Designing a nanobody against a Kazal-like domain from Halioglobus

The surface this nanobody covers is mostly loop, edged by a short strand and a little helix. It offers exposed hydrophobic side chains, backbone groups free to hydrogen bond, and a mix of acidic and basic residues. The target is a Kazal-like domain-containing protein from Halioglobus sp., and the sequence may represent just one domain.

Target sequence: MRTLCTLAASLLLVACATQPQATTECSEPRSLVCTREFRPTCGVLKTGGTREFASPCTACADEAVTGYIPGPCPQ

Starting nanobody: QVQLQESGGGLVQAGGSLRLSCAASGRTDGIYPYAWFRQTPGKEREFVAAIRWSGTTTLYADSVKGRLTISRGNAKNTVSLQMNVLKPDDTAVYYCAAVVLRGGYQDYYWGQGTQVTVSS

Predicted structure:
């Protein structure tokens, strides 16, 4: 599994990182307004990549998020 | 940042209607959910309604369901609150808010508020 891009020349590898897969999809209808509860959540983005949120509610309120994983995003 | 300006408030008799509008400017790239809150003197701001920026999802406080309707406004970057069958208990300052993310939590940009007074 390649987690690092090195550069320079041509072929460079674009397999820069593995993206974690969401374990829970955001259900419809999406949350809109959330409390300030703290349940660290890793949101998985439509465009690829991840973003940390304070709770599942705040993750799924973001239109760019499709699903999430409990806990902080892997480094 | 986002700047918000409410309009459309005023005095109305019970059973009447008003339409509030909220114009957003500044960073108005269309990614924020919008909400209406209201506040009476001596009380905390009370949630009224919210709408996702895309206009696909709405949420209402139980006390206003069936009477108040949030929607995207006709003008660019506006949100409206249609208020029907108004009651004296609906008297409050109504605030528009943009819901933003800061440090993983939701935060708000607030407008200045518009007064709605419902006489019996």
């Amino acid at each position: 599994m390649r987690t690092l891009c090195t550069l320079a020349a041509s072929l460079l590898l674009v397999a820069c990182a593995t993206q974690p897969q969401a374990t829970t999809e955001c259900s419809e209808p999406r949350s809109l307004v959330c409390t300030r509860e703290f349940r660290p959540t890793c949101g998985v983005l439509k465009t690829g990549g991840t973003r940390e949120f304070a709770s599942p509610c705040t993750a799924c309120a973001d239109e760019a998020v499709t699903g999430y994983i409990p806990g902080p995003c892997p480094q | 940042q986002v700047q918000l300006q409410e309009s459309g408030g005023g005095l109305v008799q019970a059973g009447g209607s008003l339409r509030l509008s909220c114009a957003a400017s500044g960073r108005t790239d269309g990614i924020y959910p919008y909400a209406w809150f209201r506040q009476t003197p001596g009380k905390e701001r009370e949630f009224v309604a919210a709408i996702r920026w895309s206009g696909t999802t709405t949420l209402y406080a139980d006390s206003v369901k069936g009477r108040l309707t949030i929607s995207r406004g006709n003008a660019k970057n506006t949100v409206s609150l249609q208020m029907n069958v108004l009651k004296p208990d609906d008297t409050a300052v109504y605030y528009c808010a943009a819901v933003v993310l800061r440090g993983g939590y939701q935060d708000y940009y607030w407008g200045q508020g518009t007064q709605v007074t419902v006489s019996s």

No affinity measurements lie behind this account; all structures and outcomes are computed predictions. Residues are numbered sequentially along each chain, without an antibody numbering scheme. Each candidate is built on, and compared with, the best design so far, called the baseline.

If R52P/Y108F were the only difference from the starting design, would predicted binding stay the same? Result: no, it decreases. In the baseline, the binder's Arg52 in CDR2 forms a salt bridge with target Glu63, hydrogen bonds to the backbone of target Ser31 and leans on Leu32. Proline can supply neither polar bond. Binder Tyr108 in CDR3 only grazes target Val33. The candidate has no reliable pose, so the edits' effects cannot be separated.

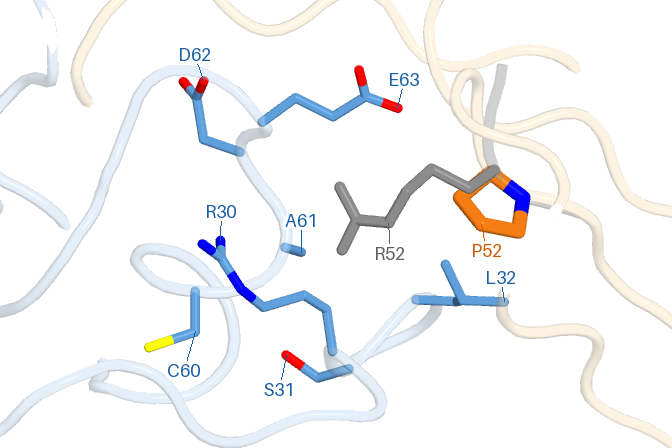
R52P overlaid on the earlier pose near target Arg30, Leu32 and Glu63, with the old side chain gray, the new one orange and target residues blue. These views use one predicted model apiece and draw its polar contacts as dashes; a bond that most other predictions lack is treated as absent in the text.

Does I31S disrupt the modelled association with the target? Result: no, association is promoted. The binder's Ile31, in CDR1, has no lasting contact. Serine there hydrogen bonds to target Asp62 and makes a backbone-to-backbone bond with Glu63, while binder Pro33 gains contact with target Leu32. A small hydroxyl side chain seems to suit this acidic edge. I31S enters the baseline.

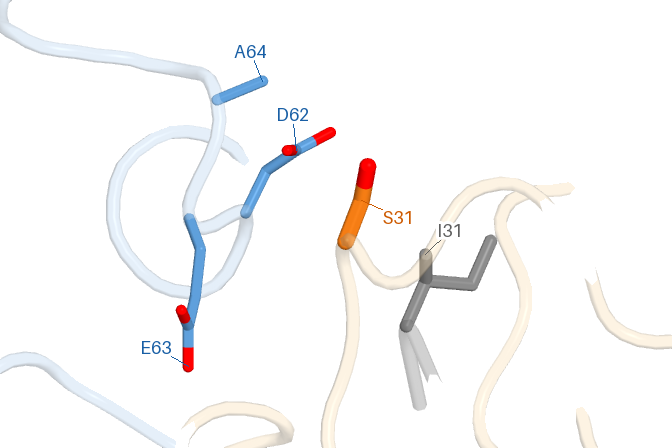
I31S beside target Asp62, Glu63 and Ala64.

Does A50P/R52I favour or disfavour predicted binding? Result: it strongly disfavours it, and no dependable pose emerges. The binder's Ala50 rests against target Leu32, and Arg52 now pairs with both Glu28 and Glu63. Isoleucine cannot form those salt bridges, and proline may distort the strand leading into CDR2. Either could be responsible.

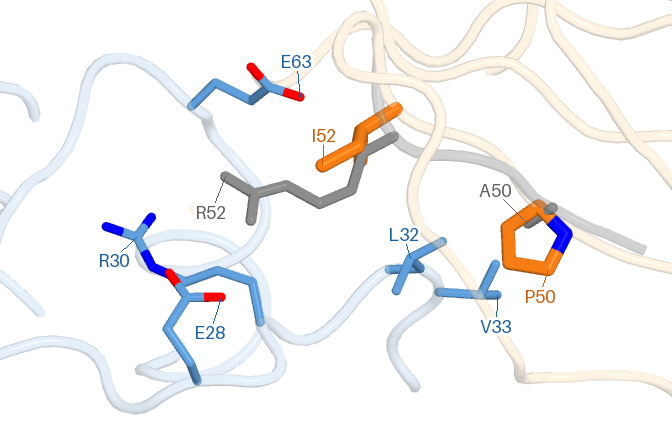
A50P/R52I overlaid on the earlier pose near target Glu28, Leu32 and Glu63.

With S31N/R52G as the only change, would predicted binding hold steady? Result: no, it falls sharply. Asparagine is bulkier than the binder serine that bonds to target Asp62, and glycine removes everything Arg52 lays against target Leu32 and Glu63. Both edits may weaken the hold on this acidic region, though the new pose is too uncertain to tell.

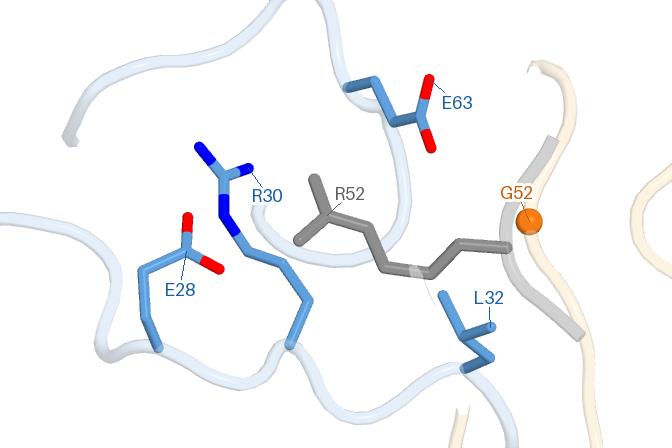
R52G with target Glu28, Arg30, Leu32 and Glu63.

Does Y105F/Y108R disrupt the predicted association? Result: yes, severely. The binder's Tyr105, in CDR3, lies against target Arg36 and Ala54, and phenylalanine keeps its ring but drops the hydroxyl. Arginine at binder position 108 brings a charge near the hydrophobic target Val33. The model cannot place this candidate confidently, and neither edit can be singled out.

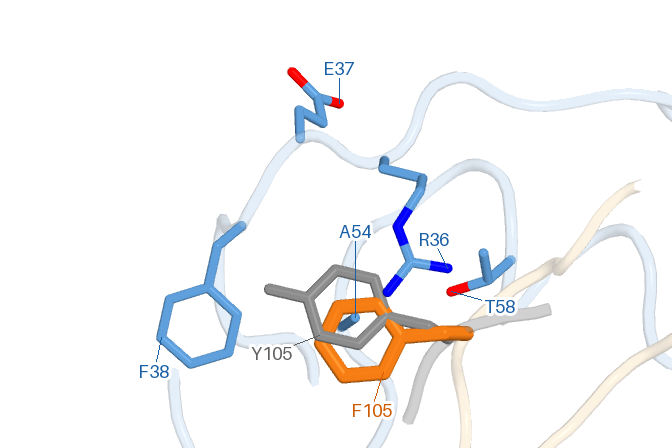
Y105F near target Arg36, Phe38 and Ala54.

Is Y32K/L101H expected to favour binding or disfavour it? Result: it disfavours it, leaving the pose unresolved. The binder's Tyr32 hydrogen bonds to the backbone of target Thr58 and sits against Ala61 and Asp62, while Leu101 in CDR3 meets target Phe53. Lysine gives up the ring and histidine makes a hydrophobic contact more polar, so both may fit less snugly.

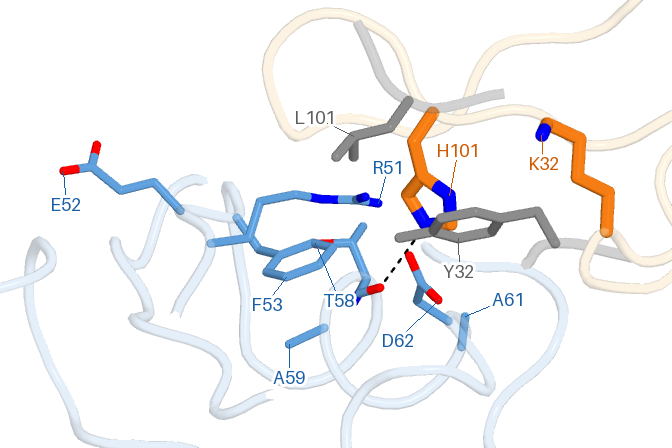
Y32K/L101H near target Phe53, Thr58, Ala61 and Asp62.

Would predicted binding be unchanged by S31I/Y105S? Result: no, it drops steeply, with no trustworthy pose. Restoring isoleucine at binder position 31 undoes an earlier gain and removes the hydroxyl facing target Asp62. Serine at 105 is probably too short to cover target Arg36 and Ala54 as tyrosine does, which may compound the loss.

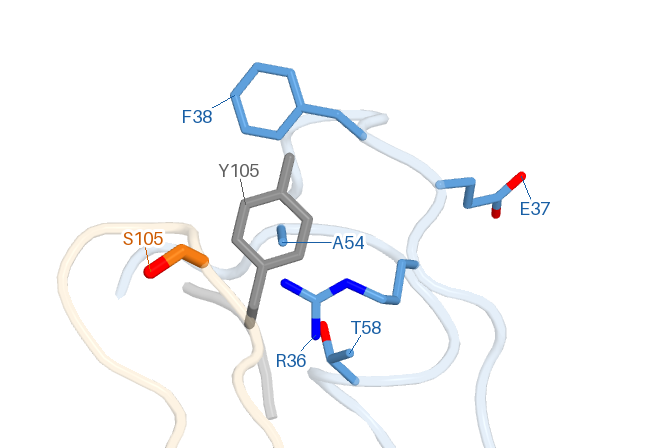
Y105S near target Arg36, Phe38 and Ala54.

Does L59F/Y108K disrupt association in the model? Result: yes, badly. The binder's Leu59, at the end of CDR2, touches target Leu32, and a rigid phenyl ring may crowd that loop. Lysine at binder position 108 again puts a charge near target Val33. Without a settled pose, both explanations remain guesses.

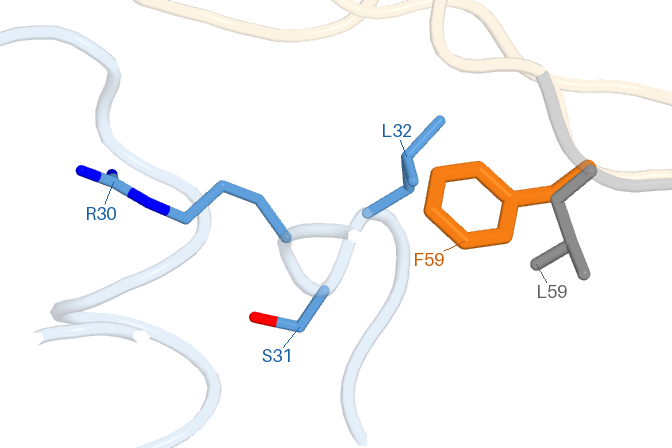
L59F overlaid on the earlier pose beside target Arg30, Ser31 and Leu32.

Does S31V/L59N favour or disfavour computed binding? Result: it favours it strongly. Where the binder's Leu59 offered only nonpolar contact, Asn59 hydrogen bonds to the backbone of target Arg30 and Leu32 and nestles against target Ser31 and Leu32. Binder Val31 gives up the serine's hydrogen bonds and just brushes target Glu63. Elsewhere, binder Arg52 stops leaning on target Arg30 and bonds to the Ala61 backbone, and binder Gln106 gains a bond to target Arg36. An amide pairing with exposed backbone is a plausible source of the gain, but neither edit is tested alone. Both are carried forward.

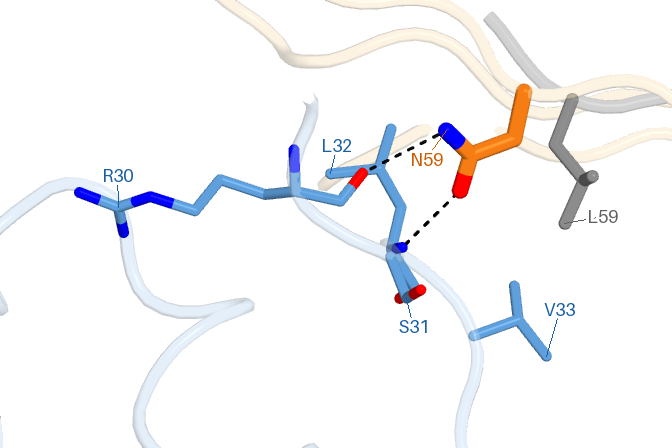
L59N beside target Arg30, Ser31, Leu32 and Val33.

If L101I were the only edit, would predicted binding stay the same? Result: yes, roughly. The binder's Leu101 contacts target Phe53, whereas isoleucine merely skims Thr58, and binder Gly104 loses its backbone bond to Thr58. These losses cost little, suggesting some tolerance here. The baseline keeps leucine.

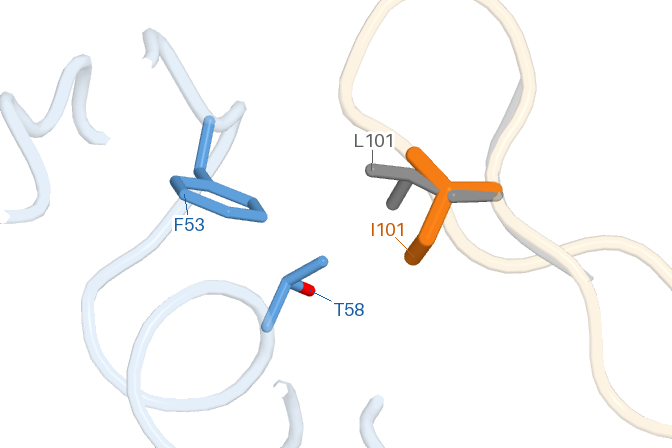
L101I with target Phe53 and Thr58.

Does P33S/L101I disrupt the predicted association? Result: yes, greatly, and the pose becomes uncertain. The binder's Pro33 rests on target Leu32, and serine is more polar and more flexible. Since L101I alone is about neutral despite losing target Phe53, suspicion falls on P33S or on the combination.

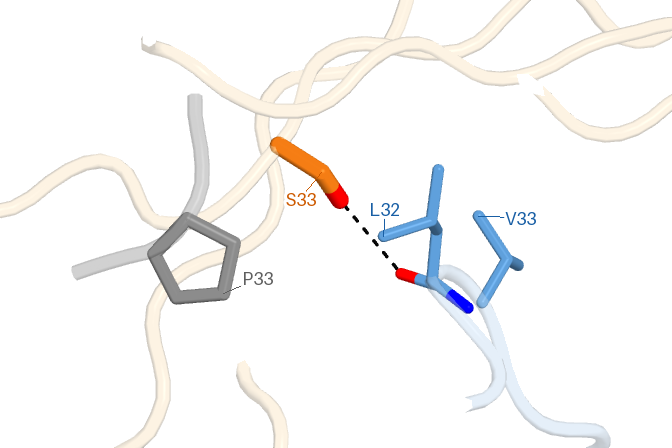
P33S beside target Leu32 and Val33.

Does Y105R favour or disfavour modelled binding? Result: it disfavours it. The binder's arginine keeps tyrosine's contact with target Ala54 but loses the one with Arg36. An aromatic ring can lie comfortably along an arginine side chain, whereas a second positive charge is likely to be repelled.

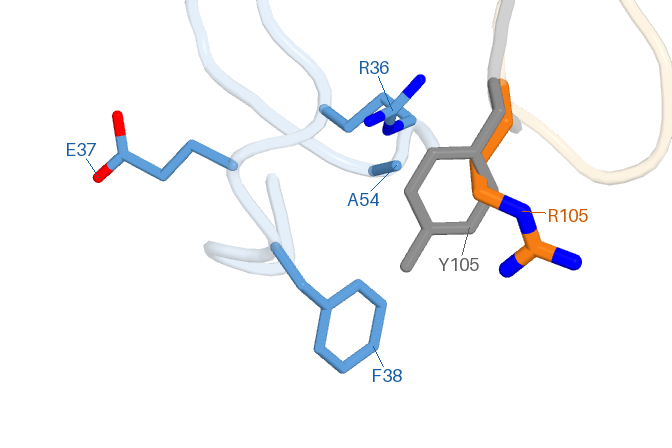
Y105R near target Arg36, Glu37, Phe38 and Ala54.

Would V31S/P33S leave predicted binding where it is? Result: no, it decreases. Binder Ser33 makes only glancing contact with target Leu32, which proline covered. Binder Ser31 loses valine's light touch on target Glu63 and fails to recover its earlier hydrogen bonds. Proline may help hold CDR1 where that serine can reach the target.

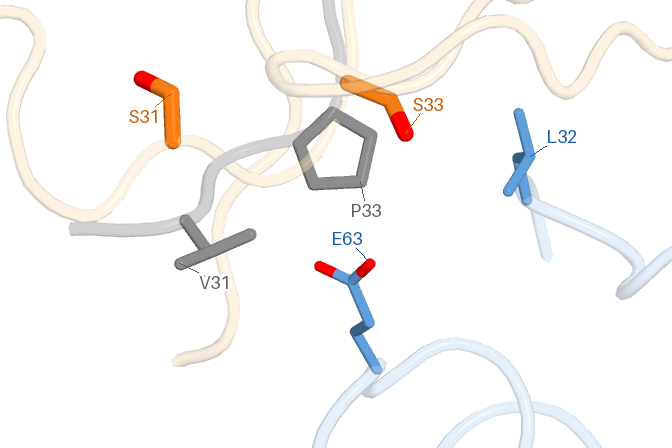
V31S/P33S with target Leu32 and Glu63.

Is P33S/Y108F predicted to disrupt association? Result: yes, severely, with no credible pose. The binder again loses the proline ring against target Leu32, along with the hydroxyl of Tyr108, a residue that lightly touches target Val33 and Cys34. Every candidate carrying P33S has fared worse, though each includes a second edit.

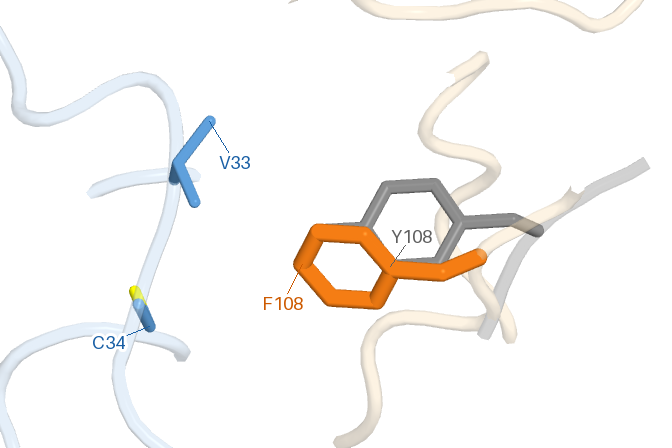
Y108F beside target Val33 and Cys34.

Does S54K favour or disfavour predicted binding? Result: it disfavours it. Lysine in the binder's CDR2 might seem a natural partner for target Glu63, but it forms no salt bridge and only brushes that residue, as serine does in this baseline. The contacts do not explain the decline.

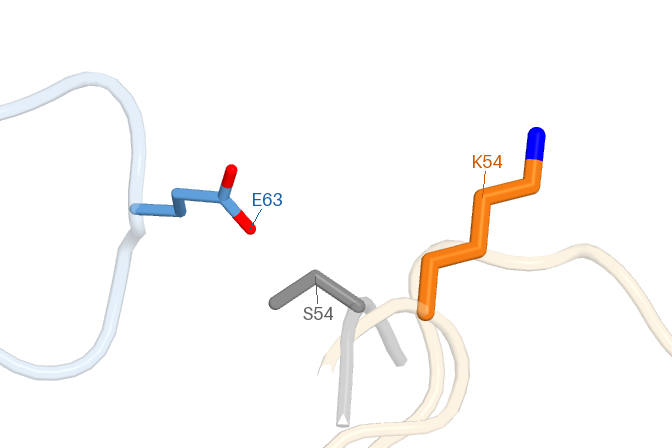
S54K beside target Glu63.

If N59L/Y105W were the only difference, would computed binding remain the same? Result: no, it falls a long way. Binder Trp105 keeps target Arg36 and Ala54 and also reaches Phe38, and binder Tyr108 settles against target Val33. But binder Leu59 loses asparagine's bonds to the backbone of target Arg30 and Leu32, scarcely reaching Leu32 at all. The added contact apparently cannot replace those bonds, although tryptophan may carry a cost of its own.

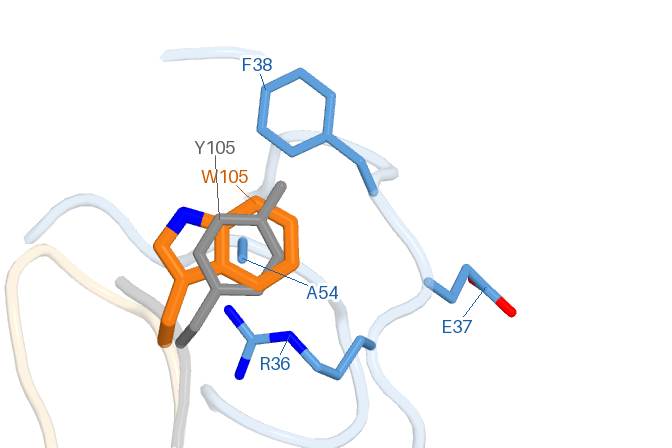
Y105W near target Arg36, Phe38 and Ala54.

Does V31S/R52Q disrupt the modelled association? Result: no, association is promoted. With Pro33 in place, binder Ser31 regains its bonds to target Asp62 and Glu63, and binder Tyr32 again engages target Thr58, Ala61 and Asp62. Binder Gln52 keeps arginine's contact with target Leu32 and Glu63 without holding a positive charge near Arg30, though it loses the bond to Ala61. Binder Thr57 also slips off target Leu32, and Gln106 loses its bond to target Arg36. Restored CDR1 contacts and reduced repulsion could both contribute. Both edits join the baseline.

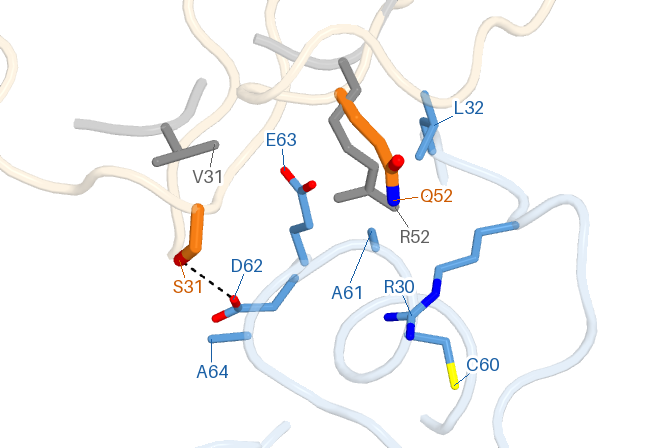
V31S/R52Q near target Arg30, Leu32, Asp62 and Glu63.

Does I51Y/N59F favour or disfavour predicted binding? Result: it heavily disfavours it, and no clear pose results. Phenylalanine cannot make the side-chain hydrogen bonds that binder Asn59 offers the backbone of target Arg30 and Leu32. Tyrosine also adds bulk where binder Ile51 only grazes target Leu32, possibly disturbing CDR2. The baseline stands.

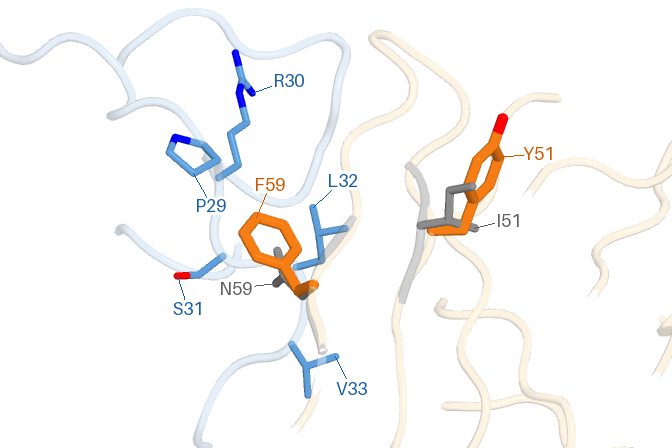
I51Y/N59F overlaid on the earlier pose near target Arg30, Ser31 and Leu32.

The best design overall carries I31S/R52Q/L59N. It is predicted to bind far better than the starting nanobody, with a confidently modelled interface.

Final nanobody: QVQLQESGGGLVQAGGSLRLSCAASGRTDGSYPYAWFRQTPGKEREFVAAIQWSGTTTNYADSVKGRLTISRGNAKNTVSLQMNVLKPDDTAVYYCAAVVLRGGYQDYYWGQGTQVTVSS

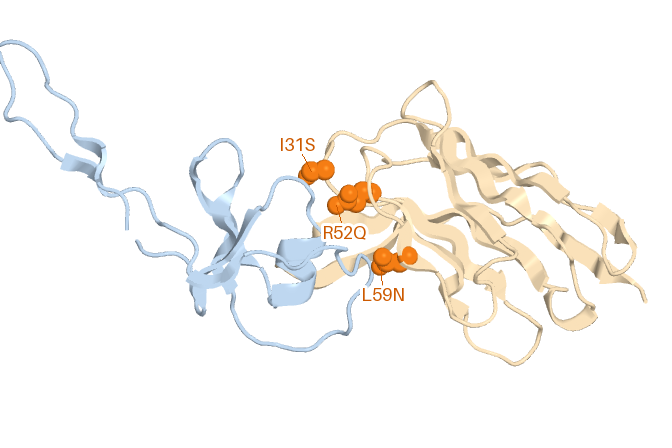
The final complex, with the target pale blue, the binder pale orange and side chains that differ from the start as orange spheres.

The predictions favour a binder that surrounds target Leu32 and hydrogen bonds to the backbone around it. Binder Pro33 and Ala50 supply compact nonpolar contact, and framework Phe47 meets target Val33. The amides of binder Asn59 and Gln106 bond to the backbone of target Arg30, Leu32 and Cys34. At the acidic edge, target Asp62 and Glu63 appear best served by small hydroxyl side chains at binder positions 31 and 54, with Tyr32 alongside and a long, neutral glutamine at 52. In CDR3, the models favour keeping Tyr105 against target Arg36 and Ala54, Gly104 for its backbone bonds to Ala54 and Thr58, and leucine or isoleucine at 101.

The clearest things to avoid are arginine at binder position 105 and lysine at 54, each unfavourable alone. Evidence from paired edits also argues, less firmly, against serine at 33, a hydrophobic residue at 59, proline, glycine or isoleucine at 52, and positive charge at 108.